Biochemist: The target is the septation protein SpoVG family protein from an Omnitrophica bacterium: MMKENNGLEVLKIHRLNGESNLKAFADVAFAGMFLVKGLKVVEGKNGLFVGMPGRVDKEGKWHNIAYPLTKEFKALLTDIVLSAYESE

The starting nanobody, numbered sequentially, is: QVQLQESGGGLVQAGGSLRLSCAASGSTSNINGMGWYRQAPGKQRELVAHSLRDGITYYADSVKGRFTISRDNAKNTVYLQMNSLKPEDTAVYYCNARPEYSDGGTKTYWGQGTQVTVSS

Folding the sequences together gives this model.
Amino acid sequence: MMKENNGLEVLKIHRLNGESNLKAFADVAFAGMFLVKGLKVVEGKNGLFVGMPGRVDKEGKWHNIAYPLTKEFKALLTDIVLSAYESE
Amino acid sequence: QVQLQESGGGLVQAGGSLRLSCAASGSTSNINGMGWYRQAPGKQRELVAHSLRDGITYYADSVKGRFTISRDNAKNTVYLQMNSLKPEDTAVYYCNARPEYSDGGTKTYWGQGTQVTVSS
Repeated sequence: MMKENNGLEVLKIHRLNGESNLKAFADVAFAGMFLVKGLKVVEGKNGLFVGMPGRVDKEGKWHNIAYPLTKEFKALLTDIVLSAYESE
Repeated sequence: QVQLQESGGGLVQAGGSLRLSCAASGSTSNINGMGWYRQAPGKQRELVAHSLRDGITYYADSVKGRFTISRDNAKNTVYLQMNSLKPEDTAVYYCNARPEYSDGGTKTYWGQGTQVTVSS
């Protein structure tokens, strides 16, 4: 089994103070070569989830700009971000 | 609800080895992530290693090459083989488990911890 985390690494957790469900932002490096900033740690109905970075279009609708293409990679990305968030 | 029970901690001399175990019980069919954290007195809790049900694993840099996480999905048990132990590895080691991720989120369950002490 190769290193499954081939440089998949949370470089920074920006924790937020306040009352909103948005708890933190996370910056994640991929293979030490590509950085995605602004993943979100959000308190949902059943616990924490990880939201993807995105932007709002001119009609006010949100669009993700980066996101996992497979269920397996979504699970890994979510787990590593939440694991970093829960390091205190 | 998920309950976690750690075992295998103890006192060991530097350079030695220990193997930790953590068994999950309760509503275990949905568990995906399981792994280990540690906390030394006066320090923040830090990730040590985590494992997904499909066999993907990852480690903190401080333990790479020395520690190996493994699991038995049939027993809902995760293991941490700790080799080449250093005094800096002294901490309470906590097991955790995370159910399969959903749109509504996931809750992390924690064990009570097991002490590992590495003497020089």

Structural biologist: All structures and binding outcomes here come from computation, and none is a measurement.

Biochemist: The first candidate makes D54Q in the binder's CDR2 and Y101F in CDR3. The old residues only graze target E72 and T78, respectively. What happens?

Structural biologist: It ranks far worse than the starting design, which remains our template, the best design so far. Q54 still grazes E72 and F101 rests against target N46, while framework R45 loses its backbone bond to target E88. These shifts don't explain so large a drop.

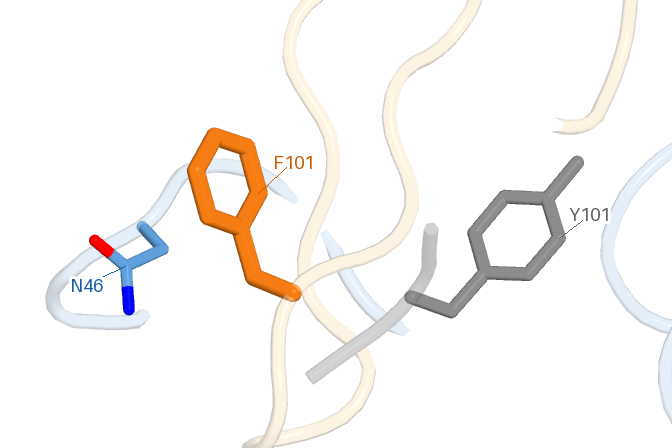
Y101F beside target N46, with the old binder overlaid on the new pose, the old side chain gray, the new one orange and target residues blue. Dashes in these pictures mark polar contacts in a single prediction; only those that persist from model to model count as bonds in the text.

Biochemist: What about T57A and Y58H in CDR2, with G105L in CDR3? Y58 lies against target N5, L76, D79, I80 and S83, hydrogen-bonding to the last three. T57 brushes target E4 and N5, and G105 the stretch from N46 to F49.

Structural biologist: The combination is predicted to be very harmful, and no reliable complex emerges. Histidine probably cannot reproduce tyrosine's reach along the target helix, though the other replacements may contribute.

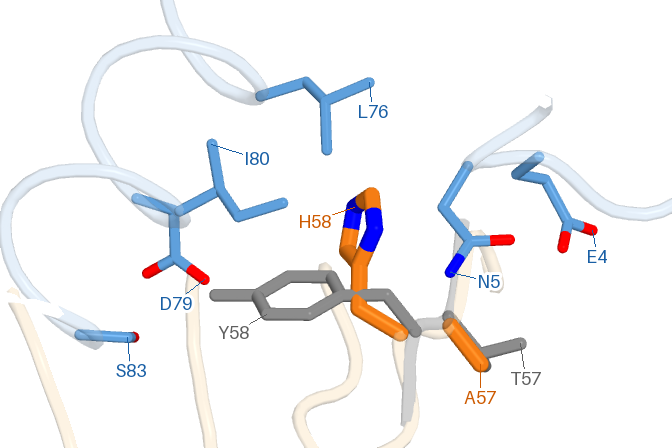
Y58H and T57A overlaid on the template's pose, near target E4, N5, L76, D79, I80 and S83.

Biochemist: Suppose that same tyrosine is enlarged, Y58W, alongside D54Y at the fringe near target E72?

Structural biologist: That is far inferior by the score, again without a trustworthy placement. Tryptophan is aromatic but lacks the hydroxyl, so ring character alone may be insufficient. D54Y clouds that inference.

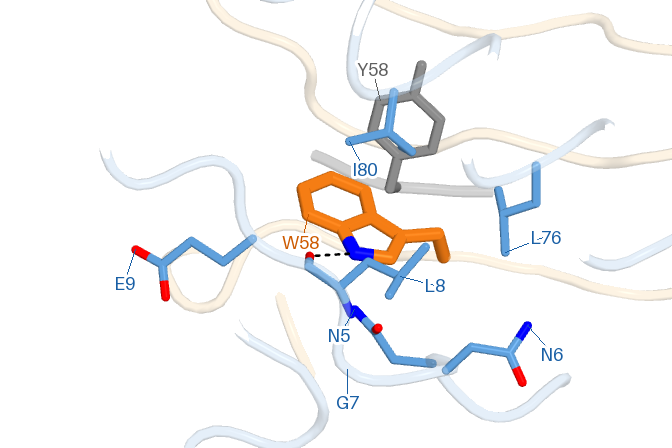
Y58W with target N5 through E9, L76 and I80.

Biochemist: Take N32F in CDR1 and Y59W in CDR2. N32 hardly reaches target A75, and Y59 has no stable contact.

Structural biologist: This ranks better and becomes the template. F32 lies across target A75, T78 and D79, and W59 meets target E4, although binder G104 loses its backbone bonds to target K45 and N46. Covering more helix surface with a nonpolar ring plausibly helps, but either replacement could be responsible.

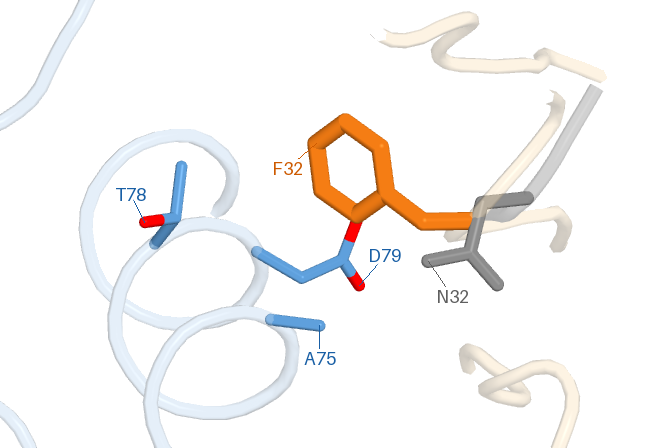
N32F with target A75, T78 and D79.

Biochemist: And D54N with Y58D? Binder D54 now leans on target E72, while Y58 still spans N5 and the helix.

Structural biologist: The pair ranks far worse, with no dependable pose. Aspartate gives up the ring and would bring negative charge near target D79. Every candidate replacing Y58 has lost its pose, suggesting that ring and hydroxyl both matter.

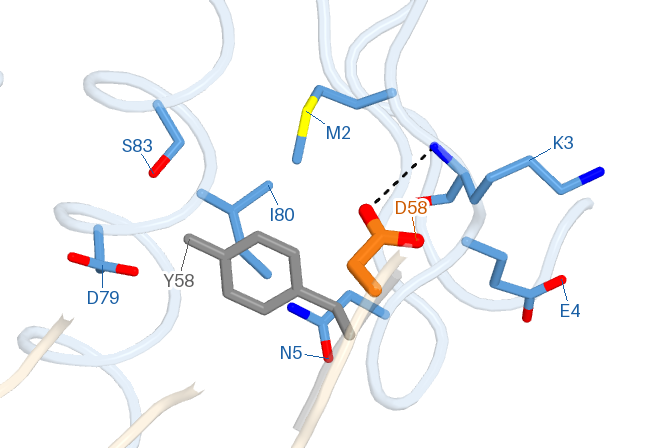
Y58D with target M2 through N5, D79, I80 and S83.

Biochemist: How do I56Y in CDR2 and D103Y and K107S in CDR3 fare? I56 touches target K3, N5 and L76, D103 hydrogen-bonds to target N46, and K107 lies along N46 and G47.

Structural biologist: They are predicted to be very harmful. Y56 gains a hydrogen bond to target N6, but Y103 bonds to N46 only through backbone, and S107 scarcely reaches that loop. Binder F32 also loses T78 and D79. The new bond apparently cannot offset the looser packing.

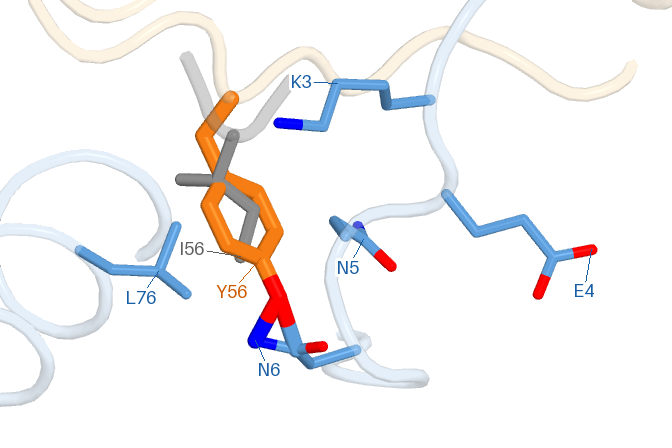
I56Y with target K3 through N6 and L76.

Biochemist: Consider G33A in CDR1 with P99V and T106H in CDR3. G33 skims target D79, P99 has no lasting contact, and T106 pairs backbone to backbone with target N46 and L48.

Structural biologist: This candidate is superior by the score, so all three carry forward. H106 keeps the pairing, adds a hydrogen bond to L48's backbone and reaches target L82. A33 and V99 gain nothing, and CDR2 lets go of target K3. Histidine bridging loop and helix is a plausible explanation, though the others could alter the binder's loop shapes.

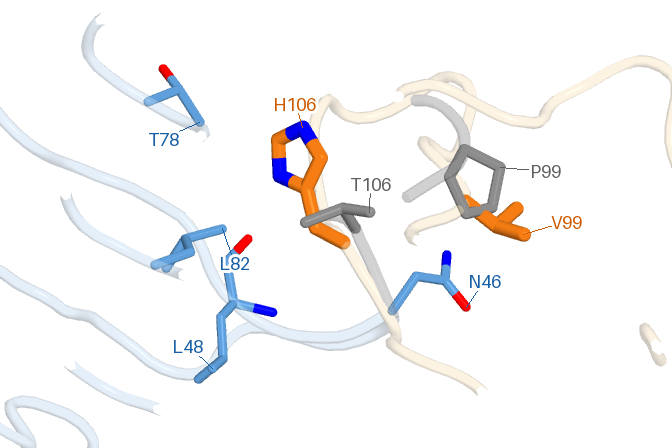
T106H and P99V, with target N46, L48, T78 and L82.

Biochemist: Within CDR3, what of G104L and T108R? G104 brushes target L48 and F49, and T108 touches and hydrogen-bonds to target E86.

Structural biologist: They rank far worse. L104 meets F49 and R108 forms a salt bridge with E86, which looks attractive, but framework Y37 loses contacts with target S83 and S87. The added bulk may displace the framework from the helix's end.

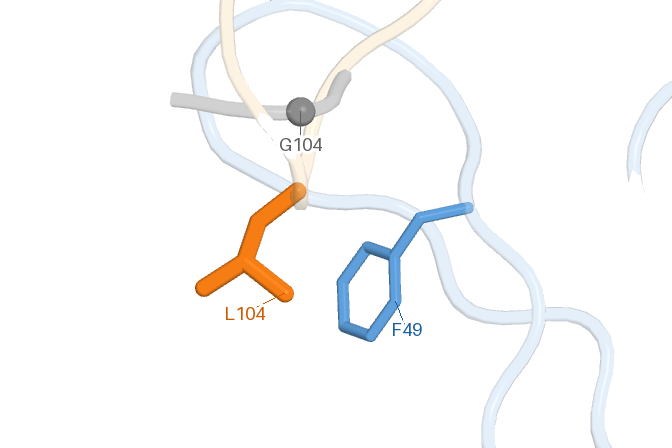
G104L with target F49.

Biochemist: Then L52F in CDR2 with D103L? L52 sits against target A75, L76 and D79, and D103 bonds to target N46.

Structural biologist: By the score this is far inferior, and no convincing pose forms. Phenylalanine may crowd the helix, and leucine's side chain cannot hydrogen-bond to N46. Either could be the cause.

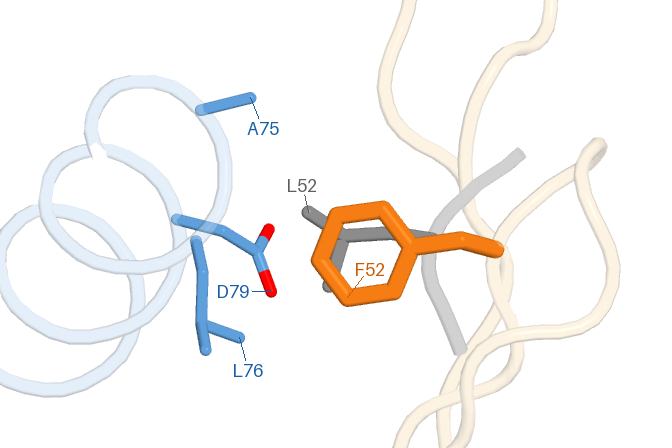
L52F with target A75, L76 and D79.

Biochemist: What if Y101F accompanies G105R? Y101 now rests on target N46, and G105 skims N46 through F49.

Structural biologist: That is predicted to be harmful. F101 keeps its contact and R105 lies against N46, G47 and F49, but binder D103, H106 and K107 each lose a contact with that loop. A side chain replacing glycine may push its neighbours away.

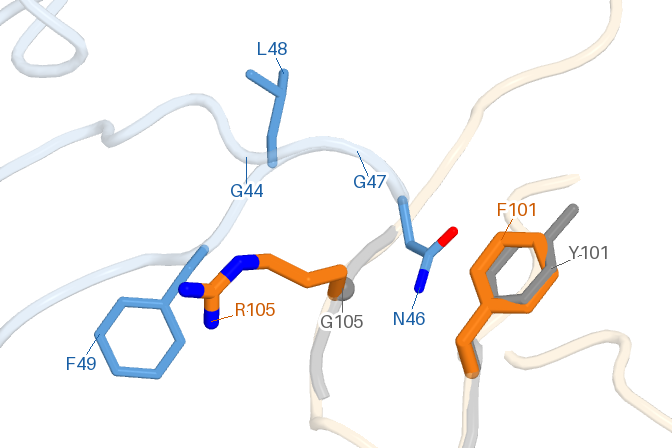
G105R and Y101F, with target G44 and N46 through F49.

Biochemist: Try R98T, Y101F and G104R, all in CDR3. R98 forms salt bridges with target D79 and E86, hydrogen-bonds to S83 and touches L82. Y101 contacts target N46, and G104 grazes L48 and F49.

Structural biologist: It ranks far worse, and the binder has no credible placement. Threonine is too short and uncharged to link those acids, which makes it my main suspect, although G104R also adds bulk.

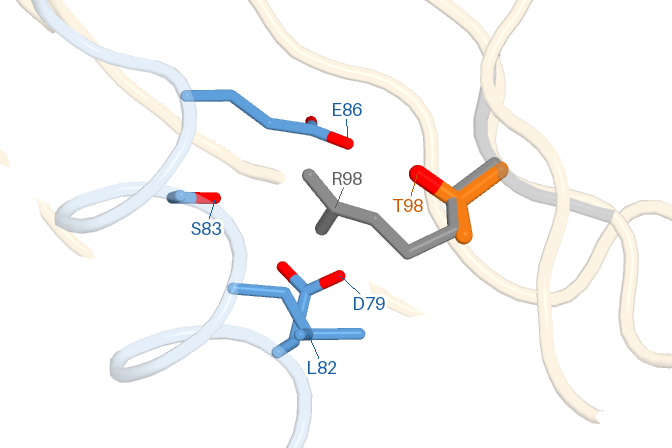
R98T overlaid on the template's pose, with target D79, L82, S83 and E86.

Biochemist: And Y101F, again at target N46, paired with G55P, a CDR2 position without steady contact?

Structural biologist: Those are predicted to be harmless, ranking about level, and the template stays. F101 retains N46 and P55 makes no lasting contact. The hydroxyl at 101 seems dispensable here, which points toward the accompanying replacements in the earlier Y101F candidates.

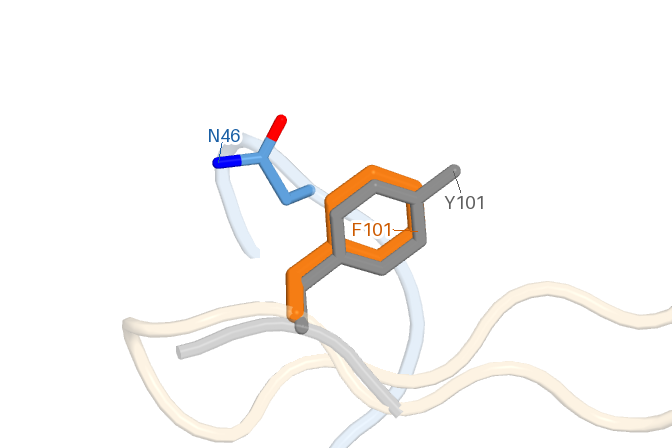
Y101F with target N46.

Biochemist: Both Y101 and D103 of the binder touch target N46, the aspartate with a hydrogen bond. What do Y101W and D103N do?

Structural biologist: The result is inferior by the score. W101 still meets N46, but N103 only brushes N46 and F49, and binder H106 loses its backbone bond to N46. Aspartate may be the better hydrogen-bond acceptor here. Every candidate replacing it ranks lower, though none changes it alone.

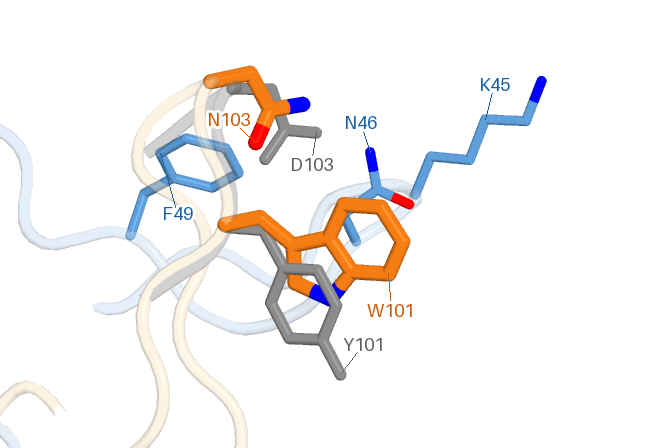
D103N and Y101W, with target K45, N46 and F49.

Biochemist: What about W59T with G105L? W59 lies against target K3 and E4, and G105 lightly touches N46 through F49.

Structural biologist: This is predicted to be very harmful, leaving no reliable pose. Threonine offers far less surface than tryptophan. Also, both leucine and arginine at 105 accompany declines, so that position may need to stay small.

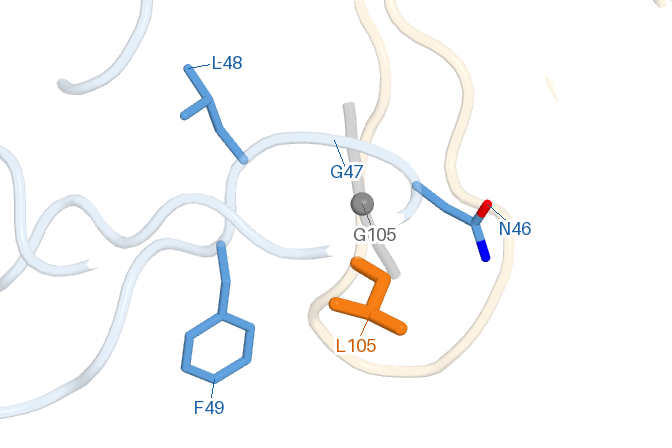
G105L with target N46 through F49.

Biochemist: Take D54S and T108S. D54 just reaches target E72, while T108 hydrogen-bonds to and rests on target E86.

Structural biologist: They rank better, giving a new template. S108 keeps the hydrogen bond, and S54 has no steady contact. Binder T57 and W59 make backbone bonds to target N6 and N5, while H106 loses one to N46. Removing an acid near E72 could help, but glutamine, tyrosine and asparagine do that too, in candidates ranking far worse. Small size may matter, or the gain may come from S108.

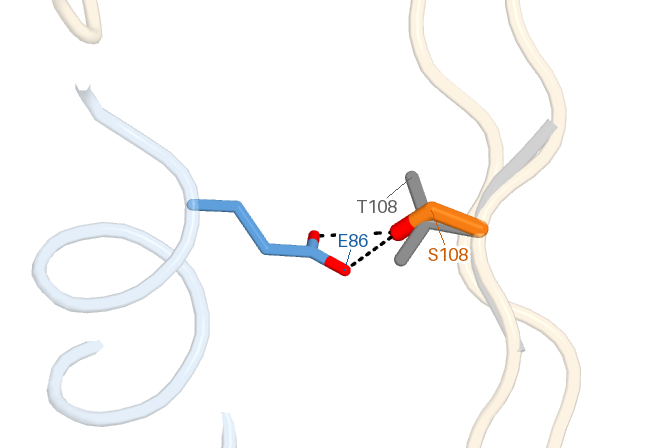
T108S with target E86.

Biochemist: And the reversion F32N with T57R? F32 covers target A75, T78 and D79, and T57 makes that backbone bond to N6.

Structural biologist: The candidate ranks worse. N32 has no stable contact, and R57 shifts to target M2 and K3, while binder W59 loses N5 and K64 loses E4. This fits a useful role for F32, although the rearranged target N terminus could also be costly.

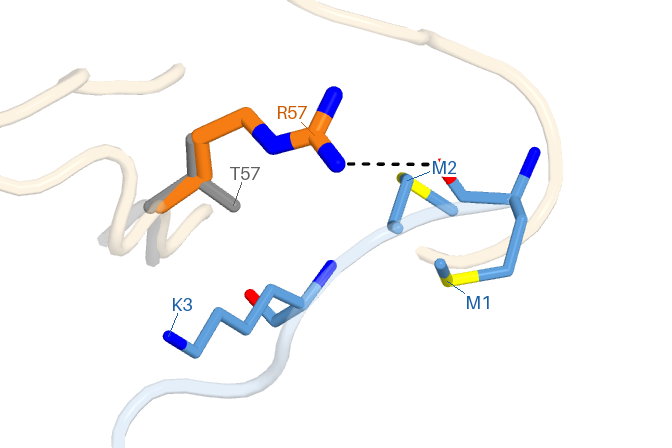
T57R with target M1, M2 and K3.

Biochemist: Which design is best overall?

Structural biologist: The template carrying N32F, G33A, D54S, Y59W, P99V, T106H and T108S. It ranks far better than the start, with a confidently predicted interface: QVQLQESGGGLVQAGGSLRLSCAASGSTSNIFAMGWYRQAPGKQRELVAHSLRSGITYWADSVKGRFTISRDNAKNTVYLQMNSLKPEDTAVYYCNARVEYSDGGHKSYWGQGTQVTVSS

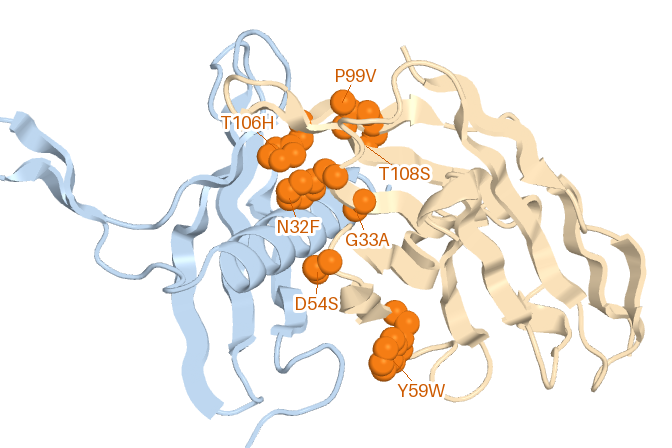
The final complex, with the target pale blue, the binder pale orange and side chains differing from the start as orange spheres.

Biochemist: So what does this target want from a binder?

Structural biologist: The predictions favor broad coverage of its helix from A75 to E86. On the binder, that means tyrosine at 58 for packing and hydrogen bonds, arginine at 98 between target D79 and E86, and nonpolar F32 and L52 around target A75. Binder H50 bonds to D79, a small hydroxyl side chain at 108 suits E86, and framework Y37, R45, L47 and W110 hold the helix's end and the tail beyond.

To either side, they favor binder D103 and K107 against the target's N46 loop, H106 linking target L48 and L82, and W59 beside target N5. Position 101 accepts tyrosine or phenylalanine, and serine suits 54.

They disfavor replacing binder Y58, R98 or D103, enlarging L52, and adding bulk at glycines 104 and 105, though all these replacements came in combinations. A new contact, even a salt bridge, seems a poor trade when it loosens existing ones.